Scientist: The target is a GLPGLI family protein from Lutibacter, possibly one domain of it: MRYLKTLLLISIVLITFISQSTYSQNINGQIVYSAEFNMDNSKSLSMDSDKLLYILSFSSNESIFKKQDVLVNENDKKLGLVTIFAGNGIFYSNVKANERINQKEYYGELFLVDYPLIKWELTQEEKIIGKYSCLKATAVKYFKNRKGITKEREVVAWYTTEIPVNFGPKEYDNLPGLILELQEGNLTFSALKIELNLDSLVINKPIEGKKVSSEEYENIVKKLTQDFMKKHQNN

The starting binder is a nanobody: QVQLQESGGGLVQAGGSLRLSCAASGSIEDFDVLGWYRQAPGKQRELVAVIHLLETTYADSVKGRFTISRDNAKNTVYLQMDSLRPEDTAVYYCNAARALHYEESYWGQGTQVTVSS

Here is the predicted structure of the unmutated complex.
Amino acid sequence: MRYLKTLLLISIVLITFISQSTYSQNINGQIVYSAEFNMDNSKSLSMDSDKLLYILSFSSNESIFKKQDVLVNENDKKLGLVTIFAGNGIFYSNVKANERINQKEYYGELFLVDYPLIKWELTQEEKIIGKYSCLKATAVKYFKNRKGITKEREVVAWYTTEIPVNFGPKEYDNLPGLILELQEGNLTFSALKIELNLDSLVINKPIEGKKVSSEEYENIVKKLTQDFMKKHQNN
Amino acid sequence: QVQLQESGGGLVQAGGSLRLSCAASGSIEDFDVLGWYRQAPGKQRELVAVIHLLETTYADSVKGRFTISRDNAKNTVYLQMDSLRPEDTAVYYCNAARALHYEESYWGQGTQVTVSS
């Protein structure tokens, strides 16, 4: 009889926690990041930071991430280093559907690029960002250089479980909280503004473009770049 | 391996012009980002101009005075510098990079530009 009462109390507590977690699953919002790119050991400055804002819109199951366009000069279109190296286009994620898509353009062609799930190493290291308690996670991205040699890019994320969604900048998702700061090699995203519980939030999955894997996309970019160089060789 | 070699620097009076060249000794077919940077004594290296395929961007301090261009047949990138000012005095570096994998980029050794008043 004592064990049955103890089991019932444990079950009630578990059901209560499950119900509270279900209510938390209906979180939506937007976060604005500033992005900065520092060249190599030269410590090259990013271009005007006001032009380098990115916005993540999210619900419990979906996110969309894109550059927030701000006109710098109508006579001169600026192509900043952050814009070139941060990755372009729109990142869409749907946790329930297991979809991770980057819609982007290269040399006039539009692509829908599948990106893989990030494997994070979770740590207990903490810091405060704004009013939020954050935890550190790390990952390593691998790529092949021109010689086929595997290279590494270190990734560090600071995420808060106080906003329990799995989203962040670019392809960086799959943490048990919203990413407030991300460093990917020389590229850094930092939270500027967070708004929760938006009444009119709409997230539209990108559908236009040639569907390719990340590896296929890299090969296509290599070929398009080489063809561009050949076409402009004889002028 | 790609090696970049700048040339065309030197001493010039204010208001004058110089044309910098950056010749590549290996294939740059994969390098879709080409740029010029400069570093004045005691200052950080800064972007001067970048070309990504057909699109160009300039630092505000040089806009309208400098022009980046490329000649794919000669495997060369140029910086035409007009209306030079003493504050343009610096070592000028070229850089070739890949947008997808910026860690694989190459720098030249630099060429000195000195603008006297």

Where does it sit?

Colleague: CDR1 lies by the target's Arg146 and Gln226, and CDR2 by its Leu79, Tyr106, Tyr107 and Phe228. CDR3 reaches target Phe85, Phe143, Arg153 and Glu218. Numbering is sequential along each chain, not an antibody scheme. All structures and outcomes here are computed predictions, presumably reasonable guesses about binding rather than measured results.

Scientist: What happens with F31L in CDR1, where Phe31 rests against target Arg146?

Colleague: The candidate scores above the start and becomes the current lead. Leu31 keeps that contact, and binder Asp30 now packs against Arg146 too, while losing its hydrogen bond to target Gln226. The smaller side chain may let the loop settle around the arginine.

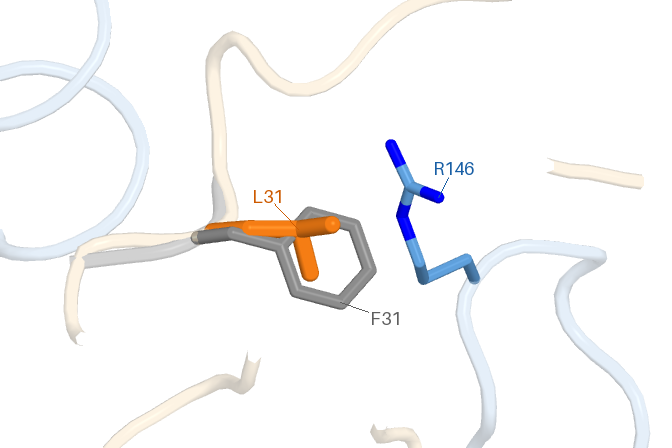
F31L beside target Arg146, with the old side chain gray, the new one orange and target residues blue. Each close-up shows one of several predicted models, with close polar atoms joined by dashes; the description keeps to bonds found in a majority of the models.

Scientist: Next come H52Y and E104D. In CDR2, His52 grazes target Tyr106; in CDR3, Glu104 lies against target Asn145 and Arg146, hydrogen-bonding to the arginine's backbone.

Colleague: This pair comes out ahead in the prediction, and both edits stay. Tyr52 packs against target Leu79 and Ile84, hydrophobic partners that suit a larger ring, while Asp104 preserves the glutamate's contacts. Neither edit can be credited alone.

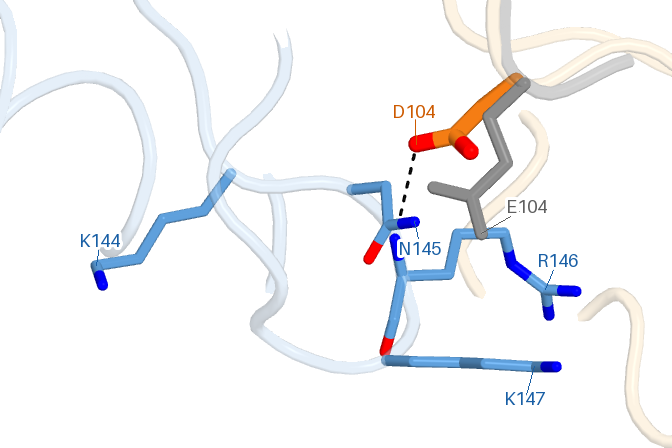
E104D near target Asn145 and Arg146.

Scientist: What about H101F? That CDR3 histidine touches target Phe143 and hydrogen-bonds to Glu218.

Colleague: It scores about level, so the current lead stands. Phe101 touches both residues without the hydrogen bond, which suggests the bond is dispensable.

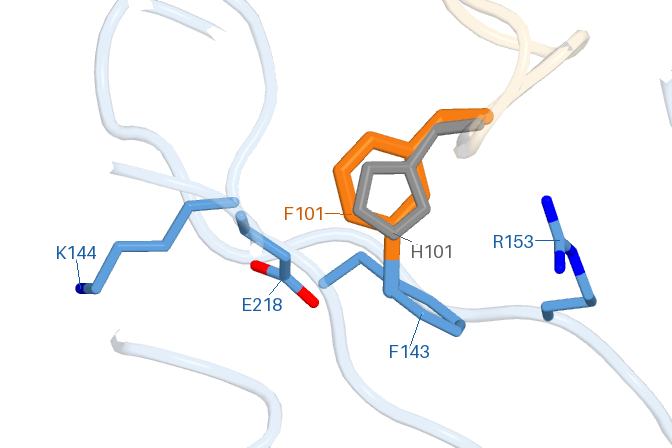
H101F near target Phe143 and Glu218.

Scientist: And L54A with S105P? Leu54 in CDR2 leans on target Phe228, and Ser105 in CDR3 just brushes target Met39.

Colleague: That falls far below the current lead. Ala54 still meets Phe228 and Pro105 finds target Phe37 and Leu81, but the pose shifts, costing binder Asp32 its hydrogen bond to target Tyr106. Proline may distort CDR3, though the smaller alanine could also contribute.

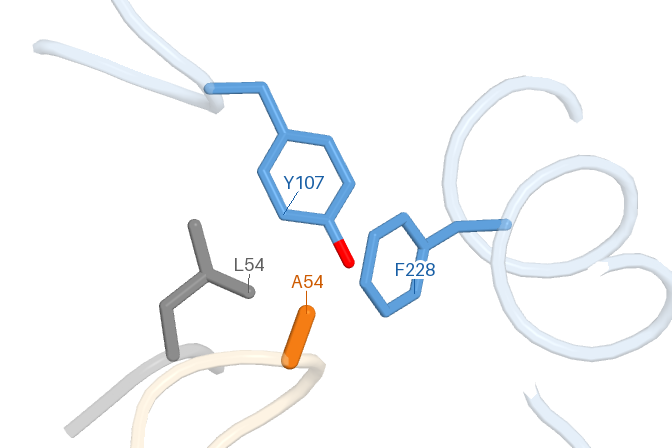
L54A near target Tyr107 and Phe228.

Scientist: How do D30Q and S105L fare? Asp30 in CDR1 forms a salt bridge with target Arg146, and Ser105 has only that light contact with Met39.

Colleague: They come out far behind, and the model cannot place the binder reliably. Losing the charge pair is a plausible cause, but so is crowding at position 105.

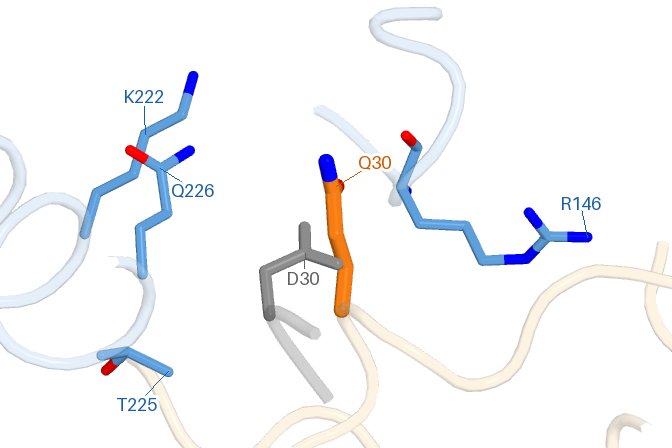
D30Q near target Arg146, Lys222 and Gln226.

Scientist: Take E29D with L54R. Glu29 in CDR1 sits against target Gln226, and Leu54 against target Phe228.

Colleague: The candidate scores above the current lead and replaces it. Asp29 hydrogen-bonds to Gln226, their backbones also bond, and it touches target Met229. Arg54 spans target Tyr107 and Phe228. The shorter acid may draw CDR1 closer, and arginine can lie along aromatic rings, but their effects aren't separated.

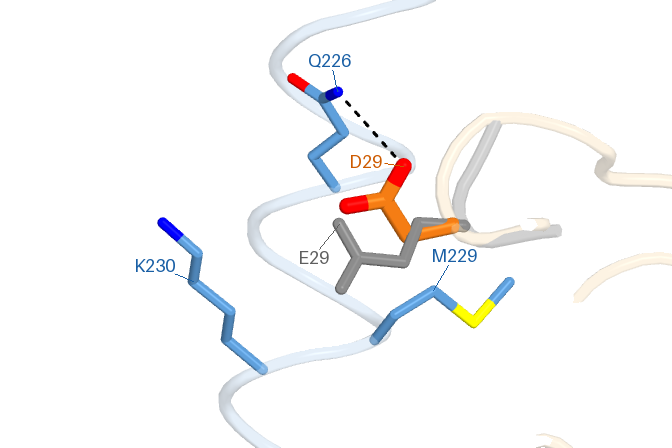
E29D near target Gln226 and Met229.

Scientist: What does A99P do in CDR3, where alanine only skims target Ile84 and Phe85?

Colleague: It scores far lower, with no dependable pose. Such light contacts hardly explain that; proline may restrict the backbone shape the loop needs.

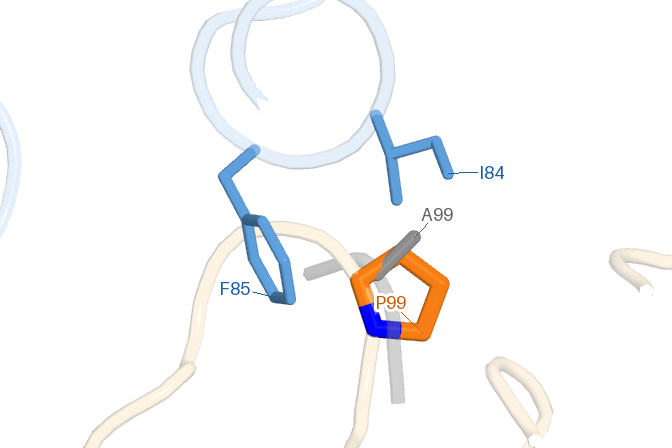
A99P near target Ile84 and Phe85.

Scientist: Then T57S and R98G? Thr57 in CDR2 rests on target Leu79. Arg98 in CDR3 lightly touches target Phe85, Glu218 and the stretch from Lys144 to Arg146.

Colleague: Together they come out behind. Ser57 keeps Leu79 and hydrogen-bonds to its backbone, while Gly98 only grazes Phe85. Binder Asp29 loses its bonds to target Gln226. Glycine may loosen CDR3 and disturb neighbouring CDR1, though that is uncertain.

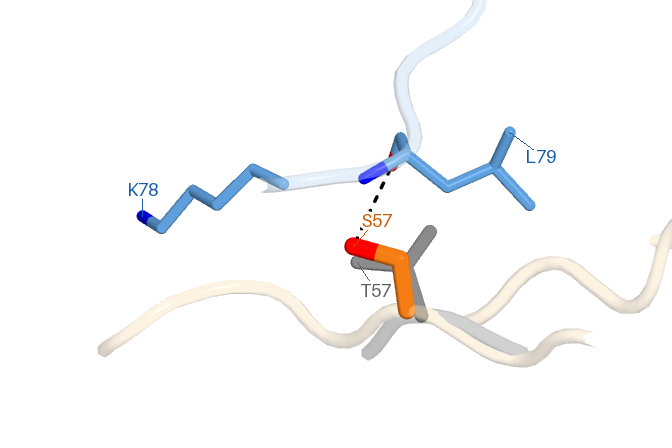
T57S beside target Lys78 and Leu79.

Scientist: Consider L100Y. This CDR3 leucine nestles against target Tyr217, Glu218 and Val221.

Colleague: The prediction puts it far behind, in a different pose. Tyr100 lies instead against target Phe85, Arg153, Glu184 and Leu187, with a backbone bond to Asn186. The original spot probably suits a compact hydrophobic side chain more than a long ring.

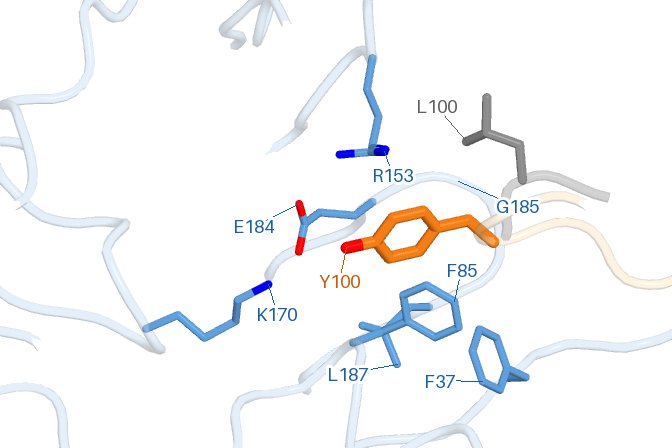
L100Y near target Phe85, Arg153, Glu184 and Leu187, with the old binder laid onto the new pose.

Scientist: What of D29I with I51H? Asp29 bonds to target Gln226 and touches Met229, while Ile51 in CDR2 has no consistent target contact.

Colleague: This scores below the current lead. Ile29 touches both residues but makes neither hydrogen bond, and His51 scarcely reaches target Asn235. The lost bonds may matter, or histidine may disturb the nanobody's own packing.

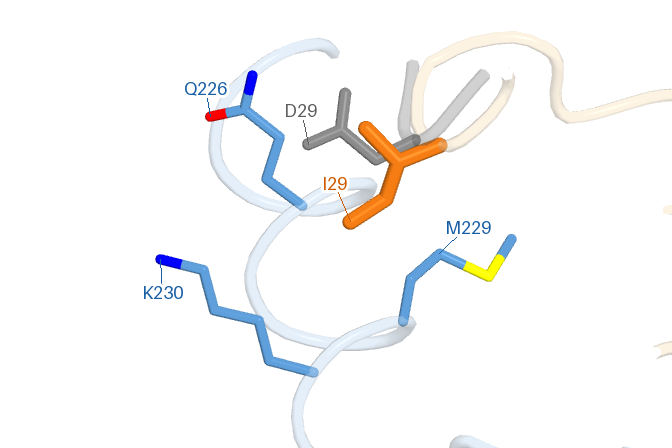
D29I near target Gln226 and Met229.

Scientist: And I28T with L53Y? Ile28 in CDR1 brushes target Arg146, and Leu53 in CDR2 sits among target Tyr106, Tyr107 and Phe228.

Colleague: The pair lands far behind, without a trustworthy pose. Tyrosine may overfill that aromatic cluster, or threonine may weaken the support for CDR1.

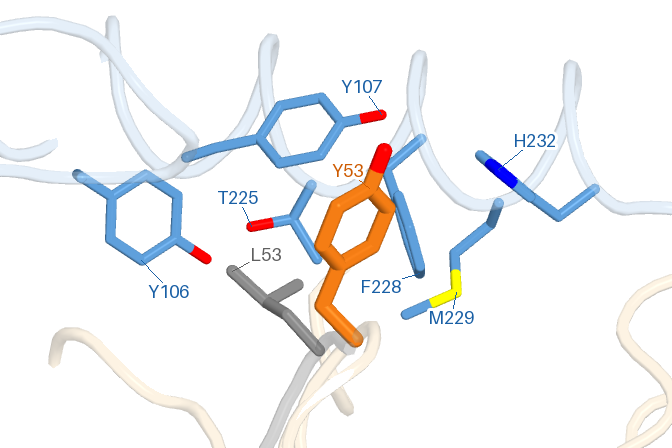
L53Y near target Tyr106, Tyr107 and Phe228, with the variant laid onto the earlier design's pose.

Scientist: How about Y52F and H101K? Tyr52 now contacts target Leu79, Ile84 and Tyr106, and His101 has target Phe143 and Glu218.

Colleague: The result is about even, and neither edit is kept. Phe52 retains all those contacts, so the hydroxyl seems unnecessary. Lys101 stays against Phe143 and forms a salt bridge with Glu218, for no evident net gain.

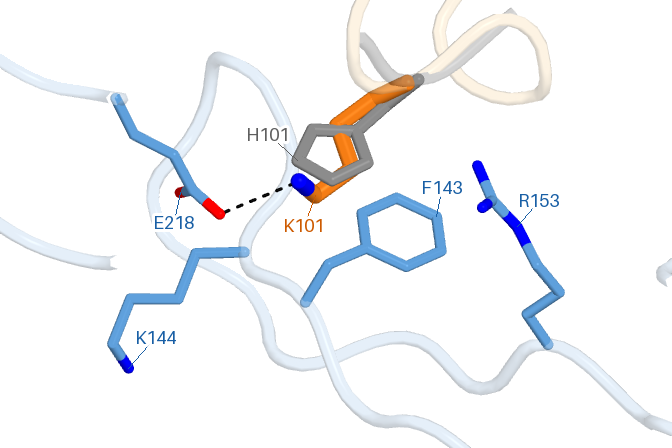
H101K near target Phe143 and Glu218.

Scientist: Does A59F change anything? That CDR2 alanine hardly reaches target Met47.

Colleague: It scores much the same, leaving the current lead in place. Phe59 also only grazes Met47, so the ring apparently finds little to cover.

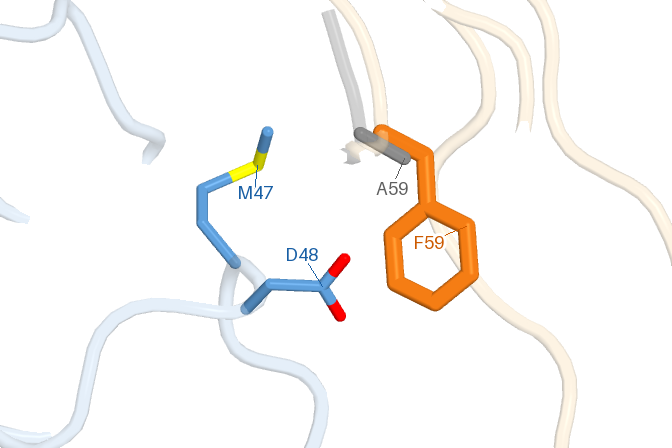
A59F near target Met47 and Asp48.

Scientist: What about L31K with A99E? Leu31 lies against target Arg146, and Ala99 skims target Ile84 and Phe85.

Colleague: They score far below the current lead, and the pose shifts. Lys31 leaves Arg146, faintly touching target Val221 and Thr225, while Glu99 brushes Ile84, Phe85 and target Tyr106. Binder Asp29 loses target Gln226. Repulsion between lysine and arginine, or an acid beside a hydrophobic patch, could be responsible.

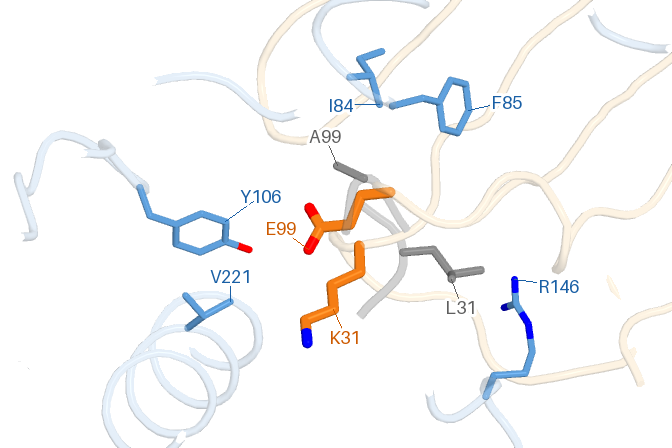
L31K and A99E near target Ile84, Phe85, Tyr106, Arg146 and Val221.

Scientist: Next are D29F and Y106W. Asp29 has target Gln226 and Met229, and the binder's own Tyr106, in CDR3, leans on target Arg146.

Colleague: This candidate comes out far behind. Trp106 keeps Arg146, but Phe29 retains only Met229. As with isoleucine, the hydrogen bonds to Gln226 are gone, which suggests they matter, although the bulky tryptophan may share the blame.

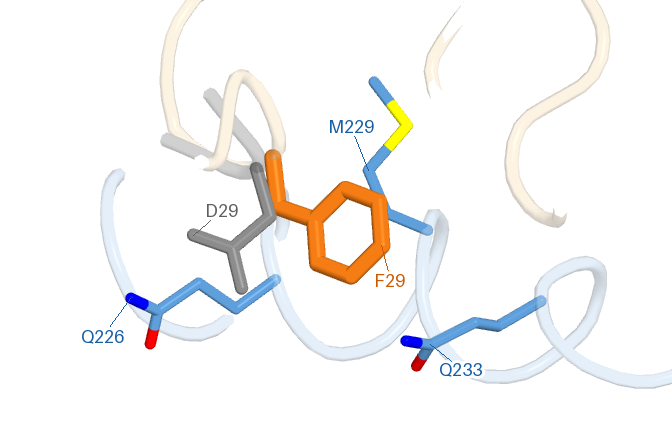
D29F near target Gln226, Met229 and Gln233.

Scientist: Y52H and R54L restore two starting residues. Tyr52 touches target Leu79, Ile84 and Tyr106, and Arg54 target Tyr107 and Phe228. What follows?

Colleague: It is roughly a tie, so the current lead remains. His52 keeps only Leu79, and Leu54 only Phe228. The extra contacts seem to count for little, hinting that the earlier gains owe more to the accompanying edits, E104D and E29D.

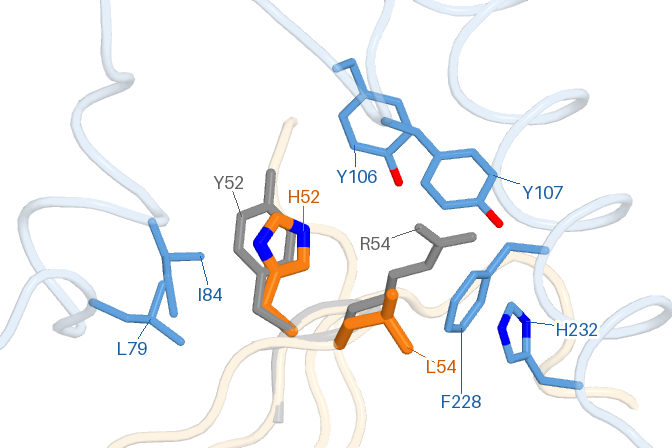
Y52H and R54L near target Leu79, Ile84, Tyr106, Tyr107 and Phe228.

Scientist: And Y52M with D104N? Tyr52 has those same partners, while Asp104 lies against target Asn145 and Arg146 and bonds to the arginine's backbone.

Colleague: The pair scores far lower, with no reliable placement. Position 52 may need a ring, or position 104 a negative charge near Arg146; this candidate cannot tell us which.

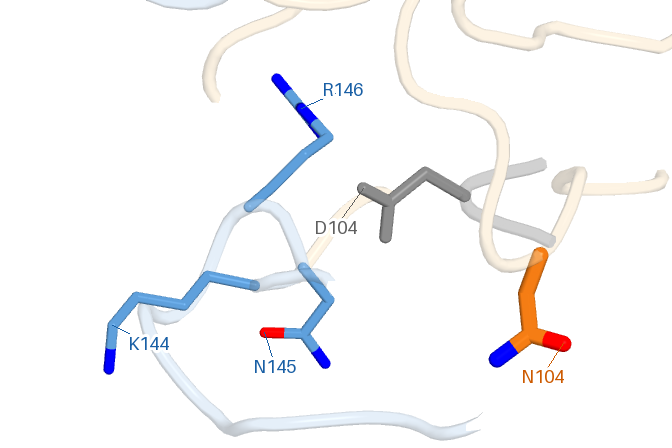
D104N near target Asn145 and Arg146, with the variant laid onto the earlier design's pose.

Scientist: Which design is best overall?

Colleague: The one carrying E29D, F31L, H52Y, L54R and E104D: QVQLQESGGGLVQAGGSLRLSCAASGSIDDLDVLGWYRQAPGKQRELVAVIYLRETTYADSVKGRFTISRDNAKNTVYLQMDSLRPEDTAVYYCNAARALHYEDSYWGQGTQVTVSS

It comes out far ahead of the start in the prediction, with moderate confidence in its interface.

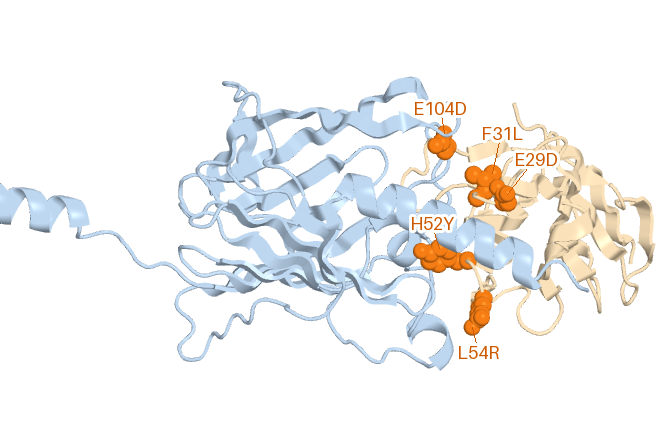
The final complex, with the target pale blue, the binder pale orange and side chains that differ from the start as orange spheres.

Scientist: So what does this target want from a binder?

Colleague: Around target Arg146, the predictions favor acids at binder positions 30 and 104 and leucine at 31, with aspartate at 29 bonding to target Gln226. They favor compact hydrophobic side chains elsewhere: Leu100 against target Tyr217 and Val221, and Leu53 among target Tyr106, Tyr107 and Phe228. Binder Tyr102 and Glu103 meet target Arg153, but no edit tests them.

Position 52 appears to accept several rings and 54 leucine or arginine, while 59 and 101 look tolerant. The predictions argue most clearly against proline at 99 and tyrosine at 100. From paired edits, and so less surely, they discourage removing those acids, and also discourage lysine at 31, glycine at 98, glutamate at 99, tyrosine at 53, and proline or leucine at 105.